# Designing an antibody Fv against an isochorismatase-like domain-containing protein

Target sequence: MAIPTISPYPMPQQGDLPENTARWTVDPERAVLLIHDMQRYFLQPFPADESPVTELVANVTLLRQRAAELAVPVVYTAQPGGMTPEQRGLLADFWGPGMTPSPEDRQVVDPIRPTEGDLVLTKWRYSAFHRTALLESMCEQGRDQLIVCGVYAHVGVMATALDAYTHDVQPFLVGDAVADFTLEYHRLALTYVAERCGMAVTTKAVLADLD

Starting heavy and light chains, each numbered sequentially: VH: DVQLQESGPSLVKPSQTLSLTCSVTGDSIERGIWSWIRKFPGNRLEYMGYVVYGGITDYNPSLKSRISITRDTSKNQYYLDLNSVTTEDTATYYCANRPFAYWGQGTLVTVSA VL: DIVLTQSPATLSVTPGNSVSLSCRASQSIRRILHWYQQKSHESPRLLIKFASKSVSGIPSRFSGSGSGTDFTLSINSVETEDFGMYFCQQDRISDVTFGGGTKLEIK

Predicted structure:
Amino acid sequence: MAIPTISPYPMPQQGDLPENTARWTVDPERAVLLIHDMQRYFLQPFPADESPVTELVANVTLLRQRAAELAVPVVYTAQPGGMTPEQRGLLADFWGPGMTPSPEDRQVVDPIRPTEGDLVLTKWRYSAFHRTALLESMCEQGRDQLIVCGVYAHVGVMATALDAYTHDVQPFLVGDAVADFTLEYHRLALTYVAERCGMAVTTKAVLADLD
Amino acid sequence: DVQLQESGPSLVKPSQTLSLTCSVTGDSIERGIWSWIRKFPGNRLEYMGYVVYGGITDYNPSLKSRISITRDTSKNQYYLDLNSVTTEDTATYYCANRPFAYWGQGTLVTVSA
Amino acid sequence: DIVLTQSPATLSVTPGNSVSLSCRASQSIRRILHWYQQKSHESPRLLIKFASKSVSGIPSRFSGSGSGTDFTLSINSVETEDFGMYFCQQDRISDVTFGGGTKLEIK
């Protein structure tokens, strides 16, 4: 019940993305960038120096840098590791015991590590809204757009996008700044979001909108 | 905190490749966006391109047929190669870290026969 | 491509006086414009970011204004150390460009 072995697959590019039903544009005054579960534990199953993980980290680097430059809030989620049975709940049935509290598991990968002043939310379930201050923080700032990147596209990323939609927050799933167990699962997340609850976009499209 | 230093030859012959090194201290080049910028005689600045995590690059379209920006993370260095140079490539070359608050000292490269 | 046009090309000023330097963009860049100073044989130094935001360590006599296509760098009470080149720069992805510069020189 652990994370499956992941083989390299090509990162989807602009021409690979599904058509969006929504016609939203990212606005730097409305947006929050969510860097979802980019922890060592979750990225280690990817073959090093291969697609999609290489592009994933590069594109998150570009997004994070630009968001910081434009004062778009940057929020991380990270699982705490070492959850008790009560804390882990049903996750154990699908994923086993999960990560340890060791820095080798818990830390966000160094190229995109949080800086002082970044908000880091403890992640408990698939949705980044569940048992976190994410929605309250966004409402207090008058921000109703969520730019979502990170792992895994069809699990926590997709669940977070759907939950954002349910709260009338416009989710933008950055299709070349997410990754998954297979290209098929990656595409499943993109199609679901584009057709039902948000927009699937590229890193370049997000950056162009922010500018 | 972050320090950048250009190195390489000061004289290159036309039609050859201009090759420069930027040595970075105070942070890892695995983090951030690492750029090359040049200043021509007459004080015109031109952005050339960047390299980011995994060796992923983006280049000024006017140069993309001739430019290569690479890196070696074990040495914490990144590199500029500019092919098929002419005397019009004579400039002071800078390495810089985005958001361009940190620049190297610059190195003048003269292209002449 | 976004073209940045700086004017005047050269500005002569007596120390103690105030000056304004212009940068015009060929299309809107919102507030994504930065100002740099470069003295002879030195690297560029960032003065103002995002049209009007201050940079740590830069004297308060430097200020910036503008948005869209028209931007201004103001230097109140120019000091002798302020003479040199001034560049504006816009920072769009894959389209970073610099203005042609304004030389600030002693009158």

All structures and effects described here come from computation, and none has been confirmed by experiment.

## Mutant 1

The binder with heavy Glu30Asp and Ile56Val is predicted to be a stronger hit than the starting design. Heavy position 30, in CDR-H1, only grazes target Pro111 with either acid. In CDR-H2, Ile56 rests on target Thr54 and Ala58, while the smaller valine keeps just Ala58. These contacts don't explain the gain, but the mutant becomes the running best.

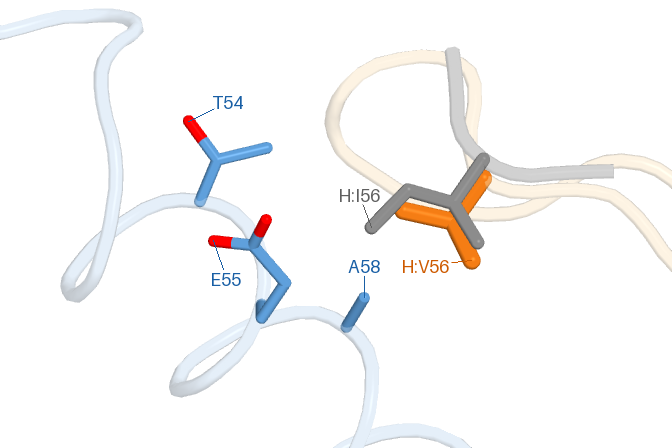
Heavy Ile56Val beside target Thr54, Glu55 and Ala58, with the old side chain gray, the new one orange and the target's residues blue. Dashes in these pictures mark polar contacts in a single prediction; the text follows the consensus of the predictions, so the two can differ.

## Mutant 2

If you make heavy Asp30Glu and Arg98Trp, predicted binding drops sharply. Arg98, in CDR-H3, forms a salt bridge with target Glu69, although it also lies near the like charge of target Arg66. The tryptophan here merely brushes target Gln65, and heavy position 30 still skims Pro111. Losing the Glu69 contact with nothing in return is a plausible cause.

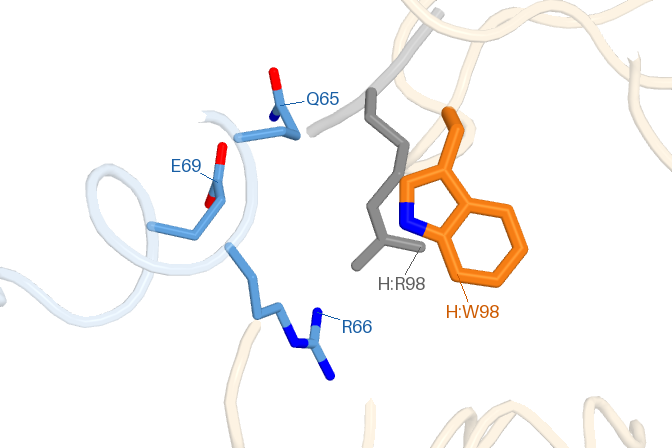
Heavy Arg98Trp with target Gln65, Arg66 and Glu69.

## Mutant 3

Heavy Ile33Asn with Arg98Asn greatly weakens modelled binding. Ile33, in CDR-H1, lies against Leu62 and Gln65 on a target helix. The mutant cannot be placed reliably, so its contacts are unknown. Asparagine is probably too polar for the leucine surface and too short to reach Glu69 from position 98, and either problem could matter.

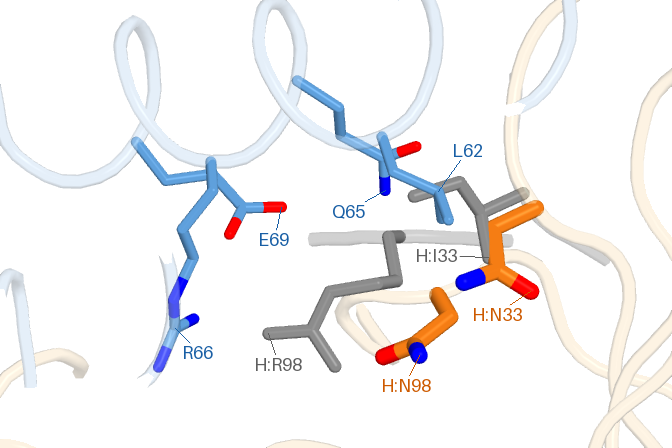
Heavy Arg98Asn and Ile33Asn with target Leu62, Gln65, Arg66 and Glu69.

## Mutant 4

With heavy Arg31Lys and light Arg30Asn, the binder is expected to be a much weaker hit than the running best. Heavy Arg31 lies along target Asp110, Pro111 and Arg113, forming a salt bridge with the aspartate. Light Arg30, in CDR-L1, hydrogen-bonds to the backbone of target Asp209 and Asp211 at the C-terminus.

No trustworthy pose emerges. Lysine keeps its charge, whereas asparagine gives up both charge and reach, so I suspect the light replacement more, though neither is tested alone.

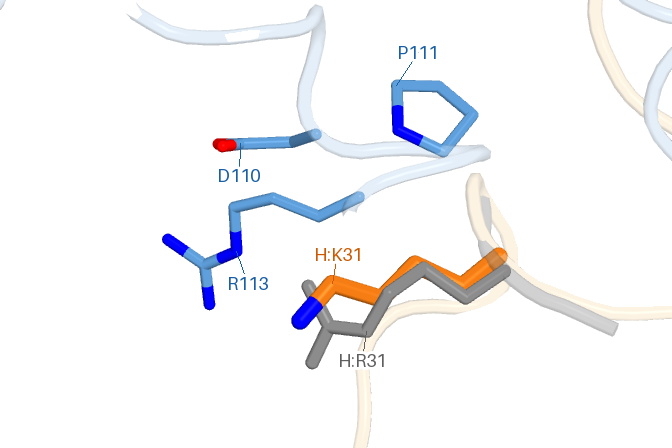
Heavy Arg31Lys with target Asp110, Pro111 and Arg113.

## Mutant 5

Make heavy Asp30Leu and light Ile32Thr, and computed binding falls a long way. Heavy Asp30 hardly meets the target, but light Ile32, in CDR-L1, sits against target Leu70 and Asp211. The mutant's placement is uncertain. Threonine keeps the branched shape with less nonpolar surface, which may be a poor trade here, and removing the heavy-chain acid could also contribute.

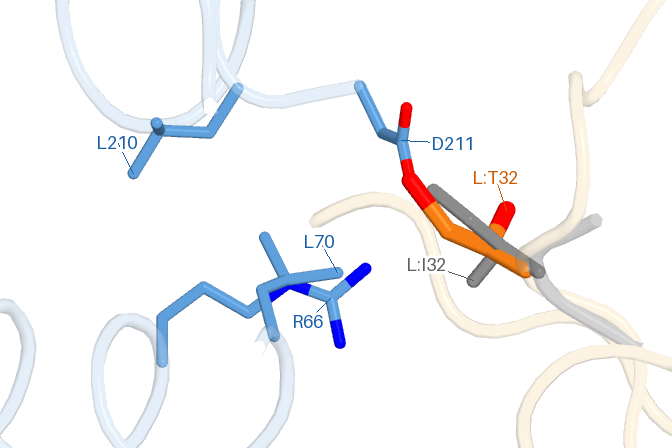
Light Ile32Thr with target Arg66, Leu70, Leu210 and Asp211.

## Mutant 6

Combining heavy Asp30Glu, heavy Arg98Leu and light Ile93Leu is predicted to weaken binding severely. Heavy Leu98 cannot form a salt bridge or side-chain hydrogen bond with target Glu69, and only grazes Gln65. Heavy position 30 stays marginal. In CDR-L3, light Leu93 retains the backbone hydrogen bond to target Asp211 and adds packing on Ala208. As in mutant 2, the abandoned Glu69 looks the likeliest explanation.

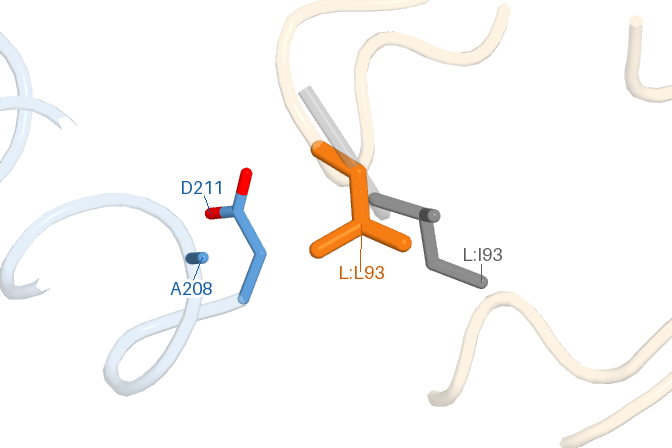
Light Ile93Leu with target Ala208 and Asp211.

## Mutant 7

The binder with heavy Arg98Trp, heavy Ala101Ser and light Ile93Leu is modelled as a stronger hit than the running best. This time Trp98 settles against target Gln65 and hydrogen-bonds to Glu69. An indole offers a broad face and an NH donor without putting positive charge beside target Arg66, which may be why it fits.

Light Leu93 again adds target Ala208, and heavy position 101 has no consistent target contact before or after. Meanwhile, light Arg30 loses its bond to target Asp209, and light Ile32 leaves Leu70. Because Trp98 and Leu93 have each appeared in poor mutants, the credit belongs to the combination. All three replacements carry forward.

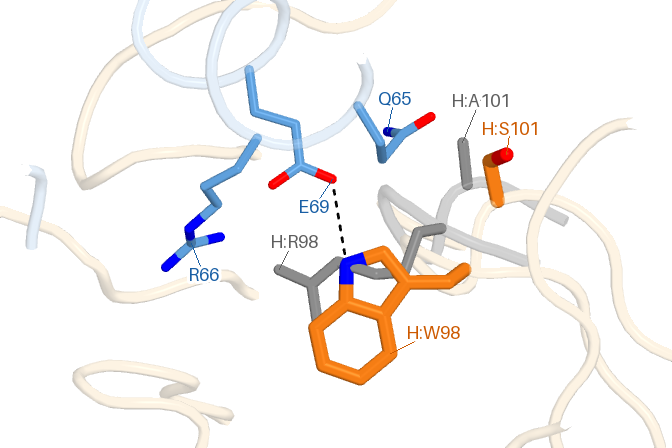
Heavy Arg98Trp and Ala101Ser with target Gln65, Arg66 and Glu69.

## Mutant 8

If you introduce heavy Ile33Asn and Tyr53Gln, expected binding goes down steeply. Tyr53, in CDR-H2, spans target Thr54, Val57 and Pro111, while Ile33 covers Leu62 and Gln65. The prediction settles on no dependable pose. Both replacements put polar amides against largely nonpolar surfaces, which probably costs packing.

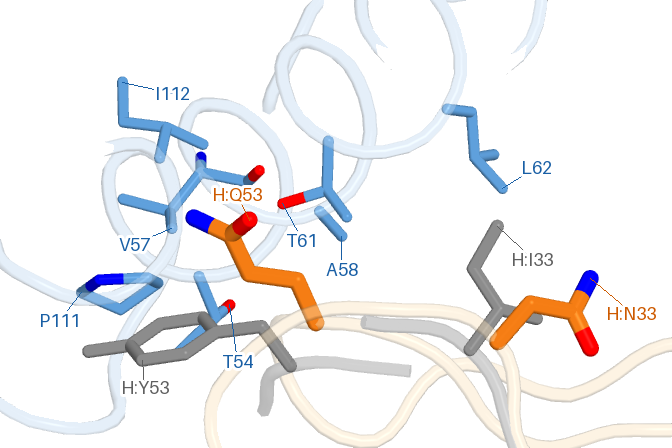
Heavy Tyr53Gln and Ile33Asn, laid onto the earlier design's pose, with target Thr54, Val57, Ala58, Thr61, Leu62, Pro111 and Ile112.

## Mutant 9

Heavy Tyr50Phe plus Trp98Gln markedly weakens predicted binding. Phe50, in CDR-H2, rests on target Leu62 just as the tyrosine does. Gln98 makes a backbone hydrogen bond with target Gln65 but loses the ring's packing and the bond to Glu69.

Elsewhere, light Arg30 and Arg92 lose their hydrogen bonds to the target Asp211 backbone and heavy Arg31 stops packing on Asp110, although light Leu93 picks up Leu207. Once more a loss accompanies letting go of Glu69, but the missing tyrosine hydroxyl cannot be ruled out.

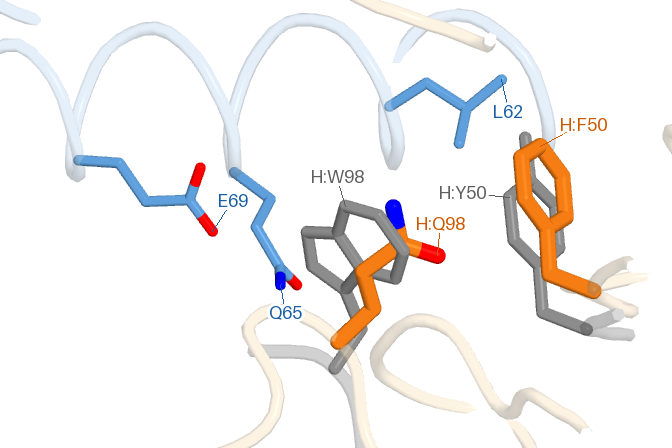
Heavy Trp98Gln and Tyr50Phe with target Leu62, Gln65 and Glu69.

## Mutant 10

A binder carrying heavy Tyr50Leu, heavy Val52Pro and light Ile32Lys is computed to be a far weaker hit than the running best. The original residues meet target Leu62, Ala58 with Thr61, and Asp211, respectively. The mutant has no reliable pose to inspect. Leucine removes an aromatic ring, proline may distort CDR-H2, and lysine, though attractive to Asp211, could be repelled by nearby target Arg66.

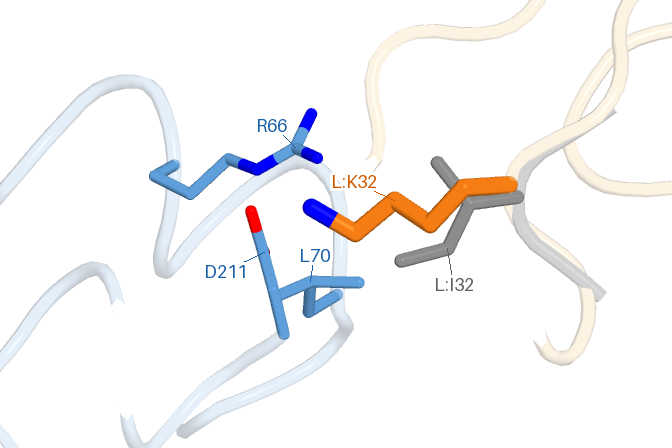
Light Ile32Lys, laid onto the earlier design's pose, with target Arg66, Leu70 and Asp211.

## Mutant 11

Make heavy Gly54Glu, light Ile32Val and light Leu93Lys, and modelled binding declines heavily. Heavy Gly54, in CDR-H2, just touches target Thr54, while both light residues engage Asp211 and Leu93 also covers Ala208. Placement is again unclear. The heavy loop may need glycine's flexibility or small size, and both light replacements may erode packing at the target's C-terminus.

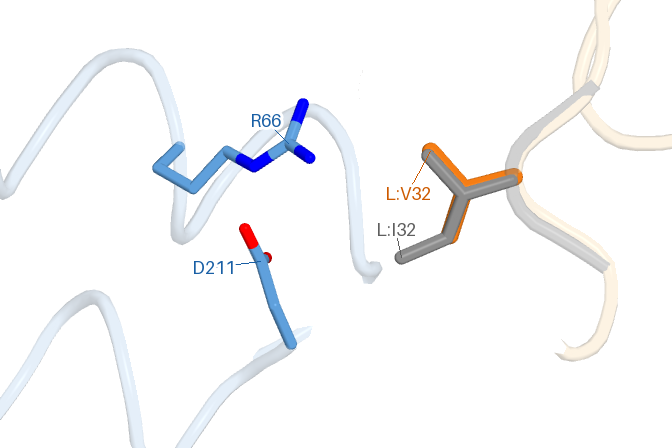
Light Ile32Val, laid onto the earlier design's pose, with target Arg66 and Asp211.

## Mutant 12

Heavy Arg31Asn with Val56Ile improves predicted binding. Asn31 still rests on target Asp110, but gives up the salt bridge and the contacts with Pro111 and Arg113. Relief from repulsion by Arg113 may outweigh those losses. Heavy Ile56, the starting residue restored, meets target Ala58 as valine does, and heavy Ile33 gains Thr61.

Neither replacement is isolated, and both enter the running best. The result does show that the Asp110 salt bridge is dispensable in this model.

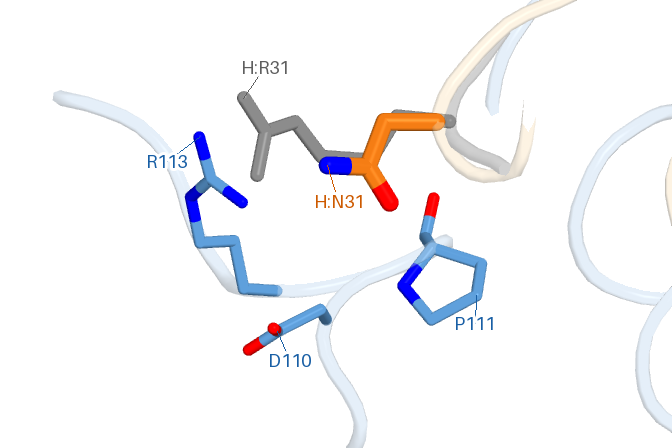
Heavy Arg31Asn with target Asp110, Pro111 and Arg113.

## Mutant 13

With heavy Asn31Ser, heavy Ile33Leu and light Leu93Thr, the binder is predicted to be a much weaker hit than the running best. Ser31 only skims target Asp110 and Pro111. Leu33 keeps Leu62 and Gln65 but misses Thr61, and light Thr93 holds no steady contact. Heavy Tyr53 also slips off target Thr54 and Ala58. These modest replacements appear to loosen several parts of the interface at once.

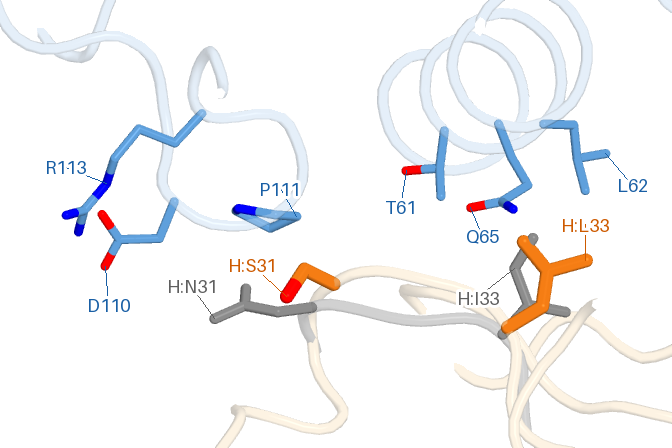
Heavy Ile33Leu and Asn31Ser with target Thr61, Leu62, Gln65, Asp110, Pro111 and Arg113.

## Mutant 14

If you make heavy Tyr50Phe and Gly54Arg, expected binding falls substantially. Tyr50 sits on target Leu62 and Gly54 grazes Thr54, but the mutant yields no credible pose. Glutamate and arginine at heavy 54 have now both accompanied large losses, hinting at a problem of size or backbone shape more than charge. Phe50 also features in mutant 9, so it remains a suspect.

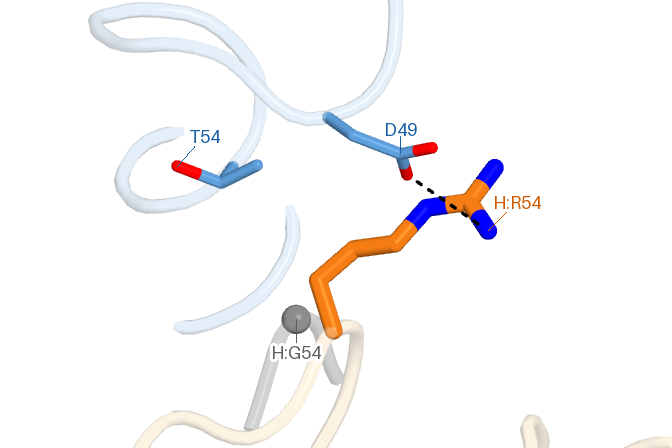
Heavy Gly54Arg with target Asp49 and Thr54.

## What the predictions favor

The best design overall is mutant 12, which has a confidently modelled interface and is predicted to bind far better than the start. It retains heavy Glu30Asp, Arg31Asn, Arg98Trp and Ala101Ser, plus light Ile93Leu.

Final sequences: VH: DVQLQESGPSLVKPSQTLSLTCSVTGDSIDNGIWSWIRKFPGNRLEYMGYVVYGGITDYNPSLKSRISITRDTSKNQYYLDLNSVTTEDTATYYCANWPFSYWGQGTLVTVSA VL: DIVLTQSPATLSVTPGNSVSLSCRASQSIRRILHWYQQKSHESPRLLIKFASKSVSGIPSRFSGSGSGTDFTLSINSVETEDFGMYFCQQDRLSDVTFGGGTKLEIK

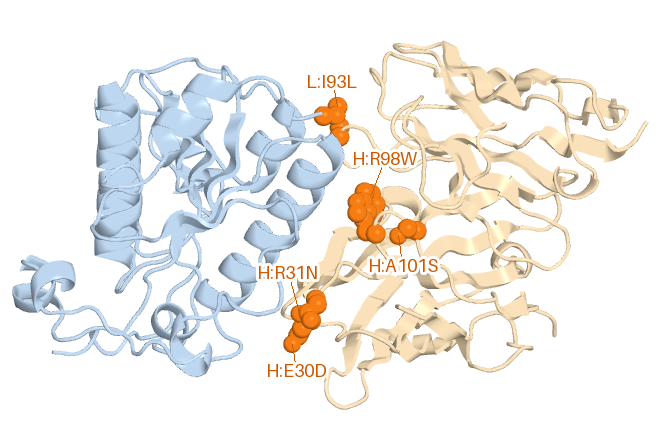
The whole final complex, with the target pale blue, the binder pale orange and side chains that differ from the start as orange spheres.

Along the target helix from Thr54 to Gln65, the predictions favor branched nonpolar and aromatic side chains: heavy Ile33, Tyr50, Val52, Tyr53 and Ile56. At heavy 98, they favor a residue that engages target Glu69, best seen with tryptophan alongside heavy Ser101 and light Leu93. Near the target Asp110 loop, neutral heavy Asn31 does well, with Asp30 beside it.

On the light chain, Phe50 covers target Glu69 and Leu70, and Asp91 forms a salt bridge with Arg66, though neither is varied here. The target's C-terminus suits light Arg30 and Arg92 for hydrogen bonds to its backbone, with Ile32 and Leu93 for packing.

The predictions disfavor polar substitutes at the packing positions, long side chains at heavy Gly54, and leaving target Glu69 without a polar partner. Every mutant combines replacements, so these preferences are inferences about individual positions.